Q: The target is an SprT-like domain-containing protein from Nostocales.

Target sequence: MNLKTLQQSCQKWQQILKLMDWDVSVKVVSSEEIDDAEGLVTWDLGKKVADIKIAKPEEYSTDAMRPHNIEHTLVHELLHLHFAPFNVKAGLKATSQEQAINAIAEALVNLKKQR

Starting minibinder: NELKEYLAFLDRREKLFEILFREVSPEDNEKVEKAIRQFRRAFRALKRKVRKELKEEEEEEEE

Co-folded model of the target and the binder:
């Protein structure tokens, strides 16, 4: 997925997720820049500005062709913005919130794919 | 209390996400209801942990 397609997908998902009041930028970066994560979001809640970094898909396919789920990663990072007012950073609550975000992202992407 | 506010916030987000799921696929009720059950499981687990912590806090404060 090239950068233009990723930016268009982000705008479409902002509409689906009702995040159109956020100014979101998205970039493809090396996974090393984000500590070998698939994605990272940082935000300023007061300004409703966010930056999403998505790891290059080729950095995950060194031994076999397997799909890099960039769309799932993008939706996951966007969903953090819905939880930004209560940004839970540590403990069992943070882990449980991350699991809930992941479950929502997986379900939404799967529903859209099966359309 | 911040935990009470978080719990109310989570209830509002759960309702929001139910709306989002139904808007994504309005004609496929079976798949939508399955997806809603899946995310509700994770949300309920999160809410249980918050409620447990809230109850422990209230018991300590009232004693």
């Amino acid at each position: 997925m090239n950068l233009k397609t990723l930016q268009q997908s982000c705008q479409k998902w902002q509409q689906i997720l009702k995040l159109m009041d956020w100014d979101v930028s998205v970039k493809v970066v090396s996974s090393e820049e984000i500590d070998d994560a698939e994605g990272l979001v940082t935000w300023d809640l007061g300004k409703k500005v966010a930056d999403i970094k998505i790891a290059k898909p080729e950095e995950y396919s060194t031994d076999a062709m397997r799909p890099h789920n960039i769309e799932h990663t993008l939706v996951h990072e966007l969903l953090h913005l819905h939880f930004a007012p209560f940004n839970v950073k540590a403990g069992l609550k943070a882990t449980s919130q991350e699991q809930a975000i992941n479950a929502i992202a997986e379900a939404l992407v799967n529903l859209k794919k099966q359309r | 209390n911040e935990l009470k506010e978080y719990l109310a916030f989570l209830d509002r987000r759960e309702k929001l996400f139910e709306i989002l799921f139904r808007e994504v696929s309005p004609e496929d009720n079976e798949k939508v209801e399955k997806a809603i059950r899946q995310f509700r499981r994770a949300f309920r687990a999160l809410k249980r942990k918050v409620r447990k912590e809230l109850k422990e806090e209230e018991e300590e404060e009232e004693e």

All structures and binding effects here are model predictions, and experiments might show something different.

What happens with Arg13Lys/Ser25Ala? The binder's Arg13 hydrogen-bonds to the backbone of target His82, and its Ser25 grazes target Leu111.

A: Predicted binding is about the same, so the parent sequence stays. Lys13 also hydrogen-bonds to His82, and Ala25 meets target Leu111 and Arg115. Lysine, long and positive like arginine, seems a fair substitute.

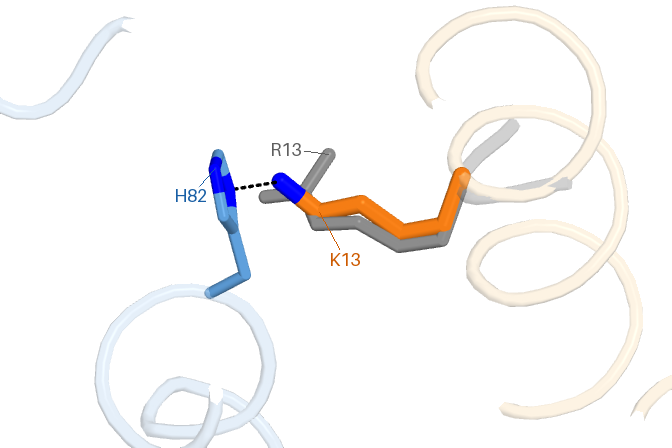
Arg13Lys beside target His82, with the old side chain in gray, the new one in orange and target residues in blue. Each close-up shows one of several predicted models, with close polar atoms joined by dashes; a bond that most other predictions lack is treated as absent in the text.

Q: Arg13Leu/Phe43Leu changes that arginine again, along with a ring that lies against target Phe83, Ala100 and Ile104. How does it fare?

A: The pair is predicted to weaken binding and is dropped. Leu13 reaches Phe83 but cannot make the hydrogen bond, while Leu43 has no lasting target contact. Either loss could be responsible.

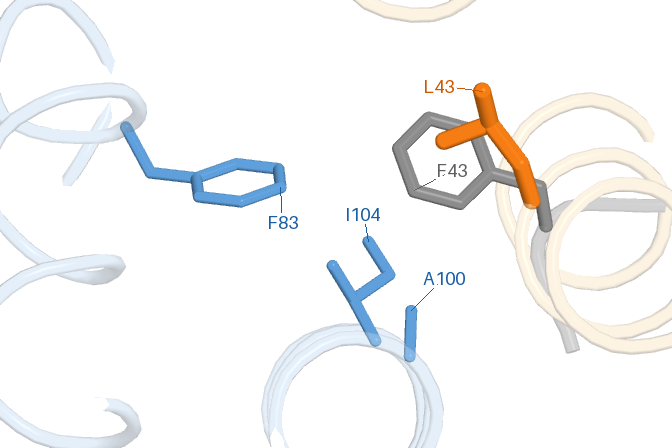
Phe43Leu with target Phe83, Ala100 and Ile104.

Q: And Val32Ala/Glu53Tyr? Val32 brushes target Leu111, and Glu53 forms a salt bridge with target Lys93.

A: The modelled interaction hardly changes, and neither mutation is kept. Ala32 still brushes Leu111. Tyr53 rests on target Leu92 and Lys93, perhaps making up for the lost salt bridge with nonpolar contact.

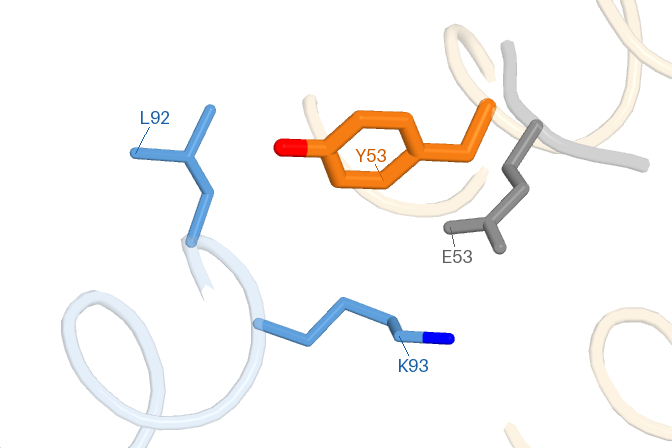
Glu53Tyr with target Leu92 and Lys93.

Q: In Leu3Phe/Leu46Asn, the first leucine touches target Lys93 and the second sits against target Ser96 and Gln97. What follows?

A: The modelled interaction gets weaker, so the parent sequence stands. Phe3 keeps the Lys93 contact. Asn46 hydrogen-bonds to Ser96 but leaves Gln97, and the binder's Glu53 loses its salt bridge. Leucine may cover this helix better, though Phe3 could share the blame.

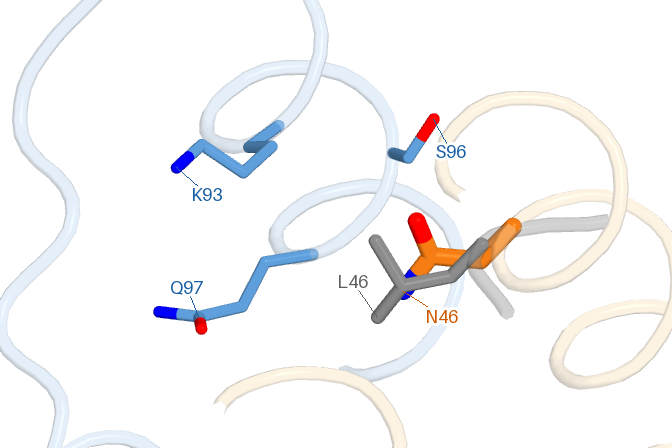
Leu46Asn with target Lys93, Ser96 and Gln97.

Q: What about Phe9Asp/Val24Asp? Phe9 contacts target Phe83, Pro85 and Phe86, and Val24 contacts target Leu111.

A: This design is predicted to diminish binding sharply and is discarded. It has no reliable placement on the target. Both mutations put a charge against nonpolar surface, where shedding water is probably costly.

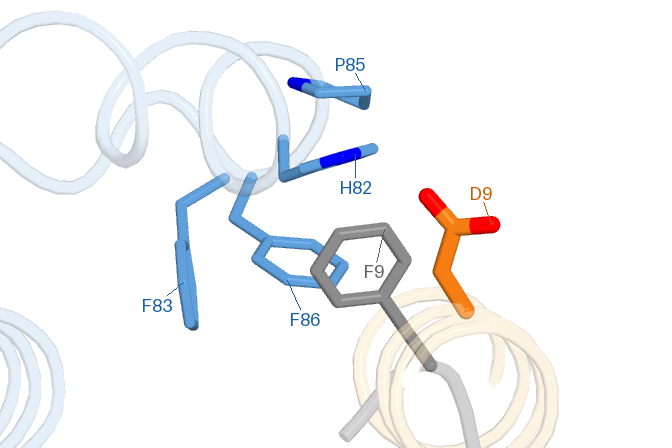
Phe9Asp with target His82, Phe83, Pro85 and Phe86.

Q: Phe9His/Arg13Lys replaces the same ring, plus the arginine bonded to target His82. What is the result?

A: It is predicted to strengthen binding and becomes the parent sequence. His9 stays against target Phe86 and hydrogen-bonds to the His82 backbone, while Lys13 also bonds to His82. The binder's Glu2 gains a salt bridge with target Lys89. Lys13 made little difference in its earlier pairing, which hints at histidine's mix of ring and polar groups without isolating it.

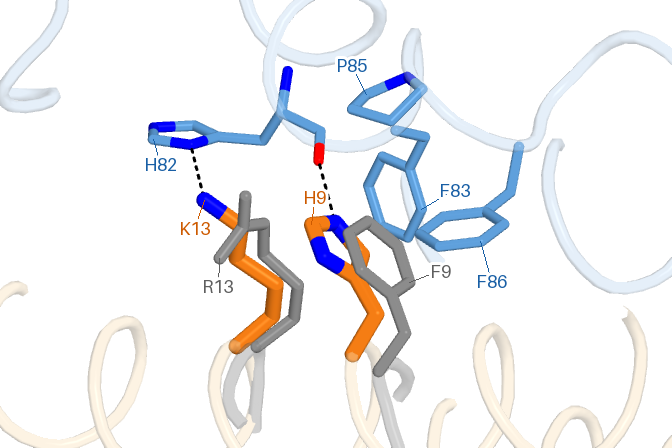
Phe9His/Arg13Lys with target His82, Phe83, Pro85 and Phe86.

Q: How about Leu3Asn/Glu27Asp? Leu3 now only skims target Lys93, and Glu27, in the binder's loop, has no persistent partner.

A: Predicted binding holds steady, and the parent sequence is retained. Asn3 hydrogen-bonds to Lys93, Asp27 finds no partner, and the binder's Glu2 loses its salt bridge. These peripheral changes may be small or may cancel.

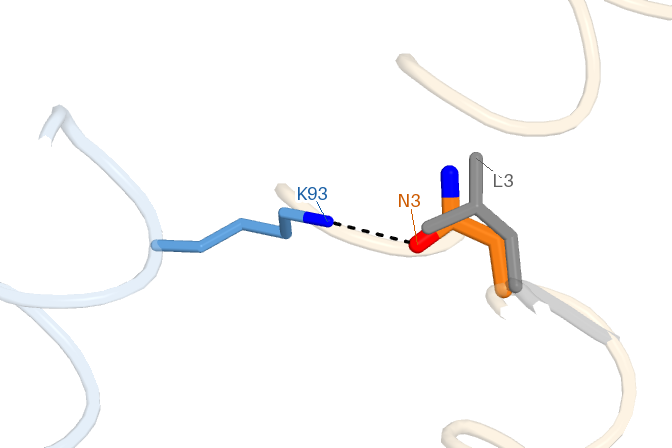
Leu3Asn beside target Lys93.

Q: Tyr6 touches target Phe86 and Lys93 and hydrogen-bonds to target Gln97, while Leu20 leans on target Leu17 and Lys18. What does Tyr6Gln/Leu20Arg do?

A: The modelled interaction gets much weaker, with no dependable bound arrangement, and the design is dropped. Glutamine lacks tyrosine's broad ring, and arginine brings a positive charge near Lys18. Either could plausibly disrupt the interface.

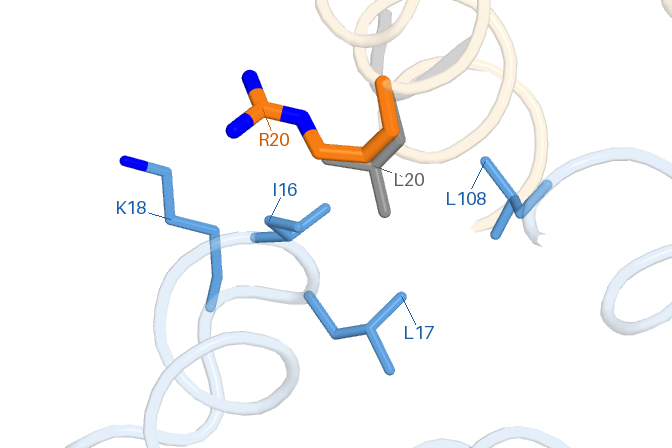
Leu20Arg with target Ile16, Leu17, Lys18 and Leu108.

Q: And Phe17His/Lys31Arg? Phe17 nestles among target Leu79, His82, Phe83 and Ile104, and Lys31 hydrogen-bonds to target Gln114.

A: Together they are predicted to diminish binding, so neither stays. His17 retains only Leu79 and Ile104. Arg31 bonds to the backbone of target Asn110 and touches target Leu111 and Gln114. A polar ring may suit the greasy site around position 17 poorly, although the arginine's effect is not separated.

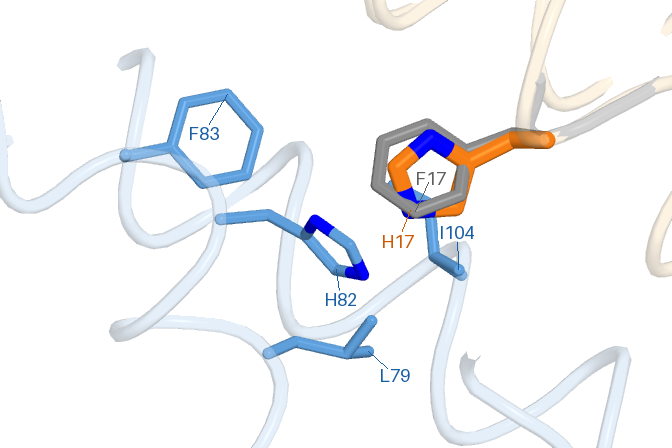
Phe17His with target Leu79, His82, Phe83 and Ile104.

Q: Phe21His/Leu46Arg changes a ring against target Ile104, Ala107, Leu108 and Leu111, and the leucine on target Ser96 and Gln97. How does that go?

A: Predicted binding weakens greatly, and the parent sequence stays. No trustworthy complex emerges. Histidine would bring polar atoms into a hydrophobic patch, and arginine might crowd the target helix or be repelled by target Lys93.

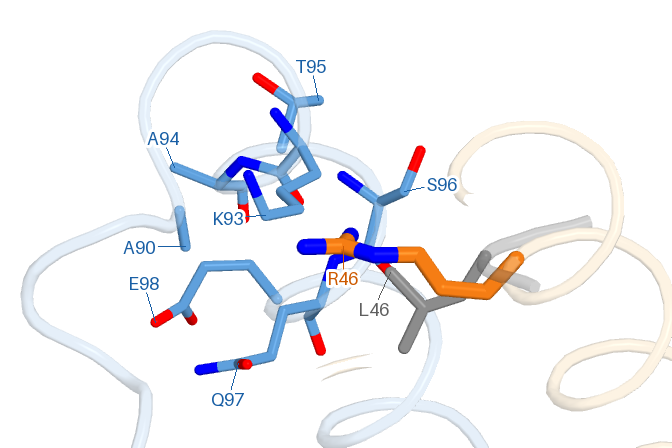
Leu46Arg, overlaid on the parent's pose, with target residues including Lys93, Ser96 and Gln97.

Q: What of Val24Ile/Ser25Ala/Lys31Asn? In the parent sequence, Val24 meets target Leu108, Leu111 and Lys112, Ser25 meets target Leu111, and Lys31 bonds to target Gln114.

A: The trio is predicted to boost binding and is carried forward. Ile24 keeps valine's contacts, adds target Trp13 and Ile16, and hydrogen-bonds through its backbone to target Arg115. Ala25 stays on Leu111, and Asn31 preserves the Gln114 bond. Isoleucine's extra carbon may fill the hydrophobic site better, but the credit belongs to the set.

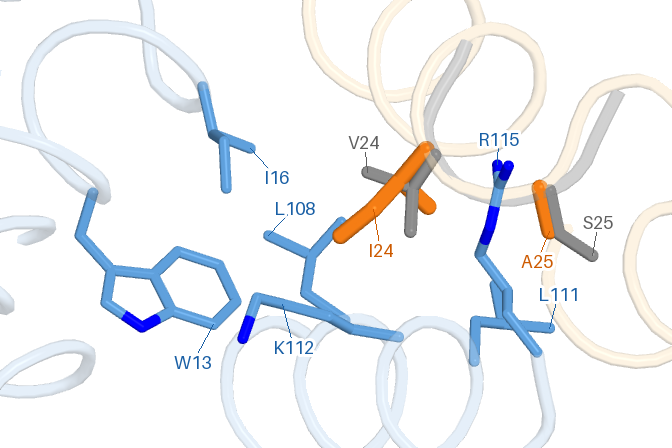
Val24Ile/Ser25Ala with target Trp13, Ile16, Leu108, Leu111, Lys112 and Arg115.

Q: Glu27Asp/Lys49Val alters the unpartnered loop glutamate and a lysine touching target Leu92. What happens?

A: The modelled interaction gets stronger, making this the parent sequence. Asp27 still has no steady contact, while Val49 touches both Leu92 and target Lys93. Valine offers nonpolar surface and removes a positive charge near Lys93. It is the likelier contributor, since Asp27 appeared earlier without a gain, though neither is tested alone.

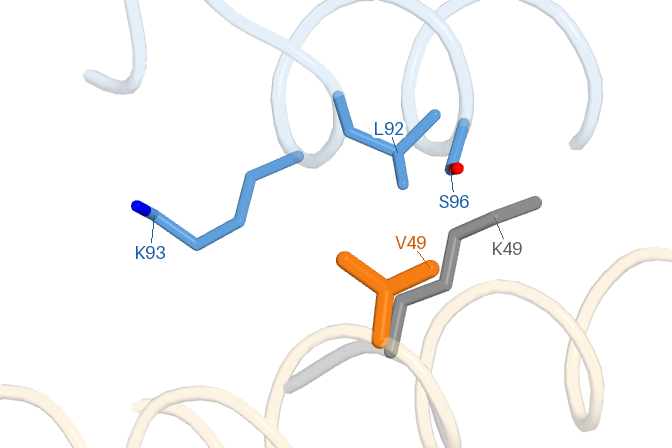
Lys49Val with target Leu92, Lys93 and Ser96.

Q: And Leu10Met/Phe21Leu? Leu10 rests on target Phe83, and Phe21 still spans target Ile104, Ala107, Leu108 and Leu111.

A: Predicted binding is essentially unchanged, so the pair is not adopted. Met10 only grazes Phe83, and Leu21 keeps all of the ring's partners except Ile104. Position 21 apparently does not require an aromatic side chain.

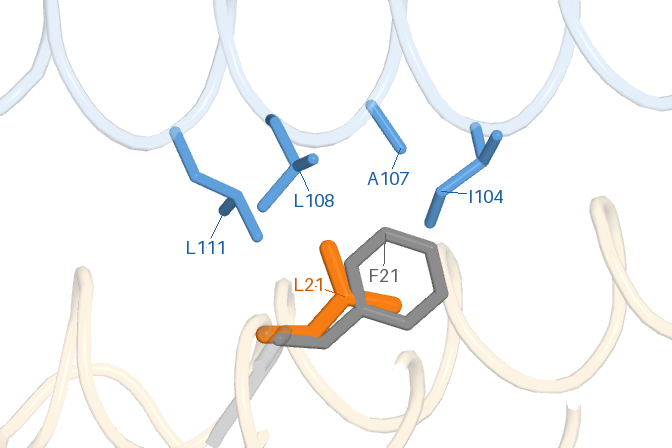
Phe21Leu with target Ile104, Ala107, Leu108 and Leu111.

Q: Leu10Ile/Leu46Glu replaces the leucine on target Phe83 and the one on target Ser96 and Gln97. What is the outcome?

A: It is predicted to weaken binding severely and is set aside. Ile10 loses steady contact, perhaps because its branching changes its reach. Glu46 still touches Ser96 and Gln97, but may pay for partly burying a charge. Every polar replacement at position 46 so far accompanies a predicted loss, always alongside another mutation.

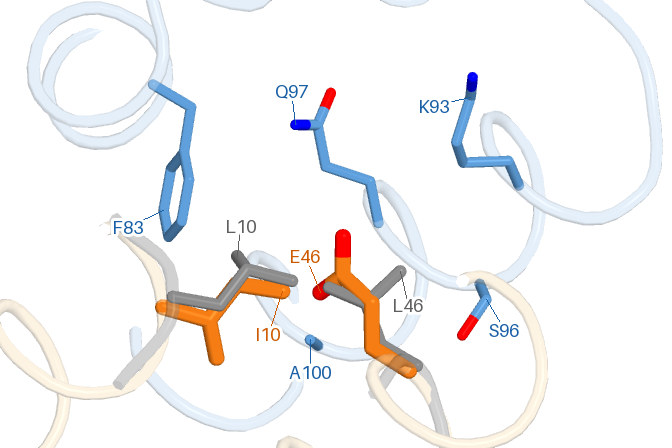
Leu10Ile/Leu46Glu with target Phe83, Lys93, Ser96, Gln97 and Ala100.

Q: What about Leu16Gln/Glu23Asp/Asp28Ala? Leu16 touches target Lys18, Glu23 forms a salt bridge with that lysine, and Asp28 skims target Gln114.

A: The modelled interaction gets weaker, and the parent sequence remains. Gln16 and Ala28 have no stable partners, and Asp23 scarcely reaches Lys18. Aspartate is probably too short for the salt bridge, so the lysine loses two contacts at once.

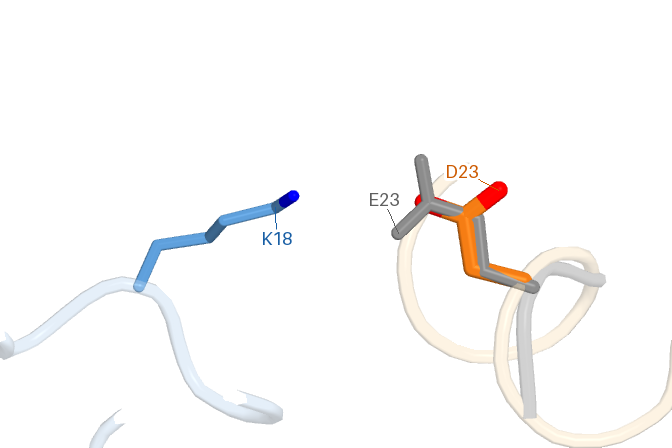
Glu23Asp beside target Lys18.

Q: Leu20Ile/Phe21Ala changes the leucine on target Leu17 and Lys18, and the ring on target Ile104, Ala107, Leu108 and Leu111. How does it do?

A: This pair is predicted to strengthen binding and joins the parent sequence. Ile20 adds target Ile16, while Ala21 merely brushes Leu111. The binder's Gln38 and Phe39 now reach Ala107. Removing the ring may let the helices settle differently, but other contacts are lost too, so the contacts do not fully explain the gain.

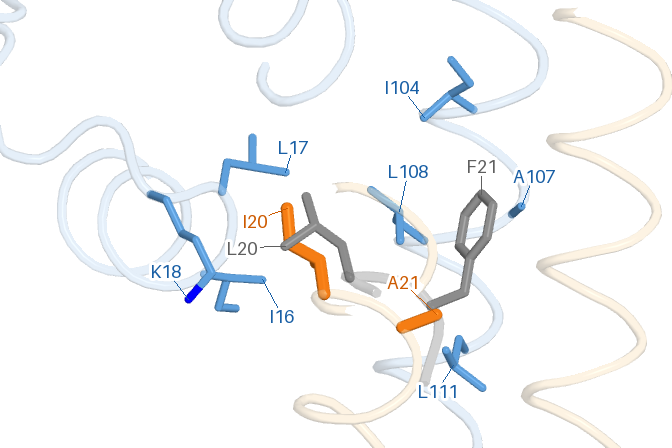
Leu20Ile/Phe21Ala with target Ile16, Leu17, Lys18, Ile104, Ala107, Leu108 and Leu111.

Q: And Ala42His/Glu53Asp? Ala42 sits on target Ala100, and Glu53 lies along target Lys93, forming a salt bridge.

A: Predicted binding stays level, and neither is kept. His42 touches Ala100 and target Ala103, suggesting room for a larger residue. Asp53 keeps the salt bridge, so this lysine seems within reach of either acid.

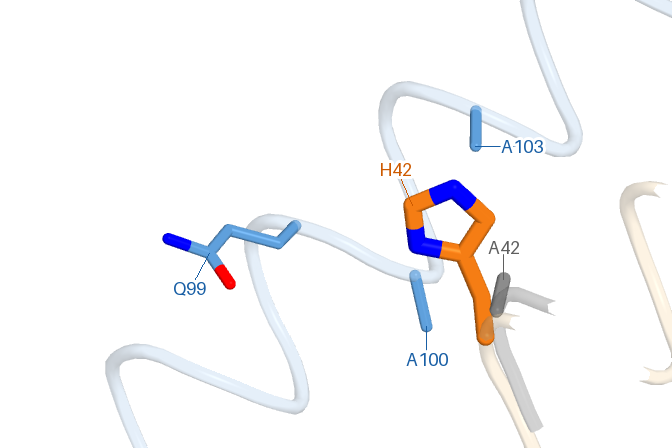
Ala42His with target Gln99, Ala100 and Ala103.

Q: What does His9Thr/Phe17Val do? His9 touches target Phe86 and bonds to the backbone of target His82, while Phe17 contacts target Leu79, His82 and Ile104.

A: The modelled interaction is about as strong as before, leaving the parent sequence in place. Thr9 keeps Phe86 without the hydrogen bond, and Val17 contacts Ile104 and target Leu108. The binder's Ile20 and Ile24 also reach Leu108, perhaps compensating. Neither ring, nor the His9 bond, appears essential here.

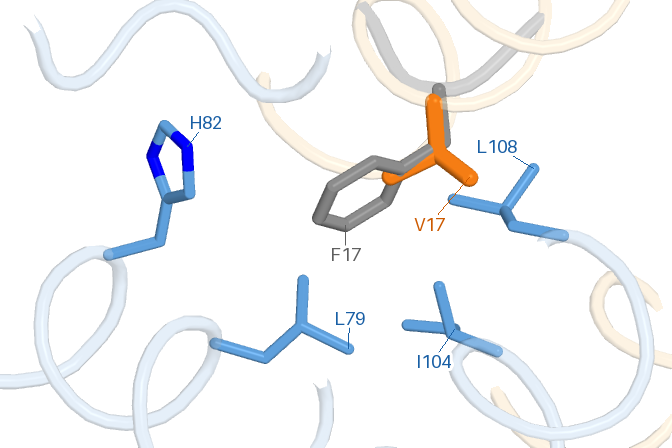
Phe17Val with target Leu79, His82, Ile104 and Leu108.

Q: Which design is best overall?

A: The one carrying Phe9His/Arg13Lys/Leu20Ile/Phe21Ala/Val24Ile/Ser25Ala/Glu27Asp/Lys31Asn/Lys49Val. It is predicted to bind far more strongly than the starting design, with a confidently modelled interface.

Final sequence: NELKEYLAHLDRKEKLFEIIAREIAPDDNENVEKAIRQFRRAFRALKRVVRKELKEEEEEEEE

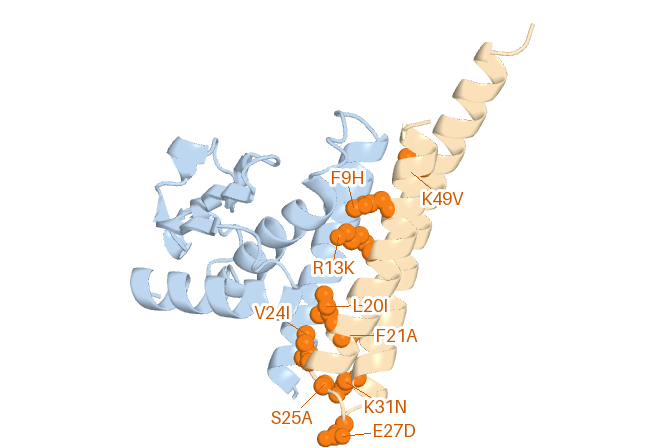
The final complex, with the target in pale blue, the binder in pale orange and side chains that differ from the start as orange spheres.

Q: What does this target want from a binder?

A: The predictions favor nonpolar cover for the target's Phe83, Ile104, Leu108, Leu111 and nearby Ile16 and Leu17. On the binder, that means leucine at 10, phenylalanine at 39 and 43, a hydrophobic residue at 17, and isoleucines at 20 and 24. Bulk is not always needed, since alanine serves at 21 alongside Ile20. Around target Leu92 to Gln97, they favor the binder's Tyr6, Leu46 and Val49.

Polar partners fit at the edges: binder His9 and Lys13 for target His82, Asn31 for target Gln114, and the full reach of Glu23 for target Lys18. Positions 3, 42 and 53 look more tolerant.

Although mutations always come in groups here, the predictions argue against charges at binder positions 9, 20, 24 and 46, histidine at 17 or 21, and giving up the contacts of Tyr6, Phe43 or Glu23.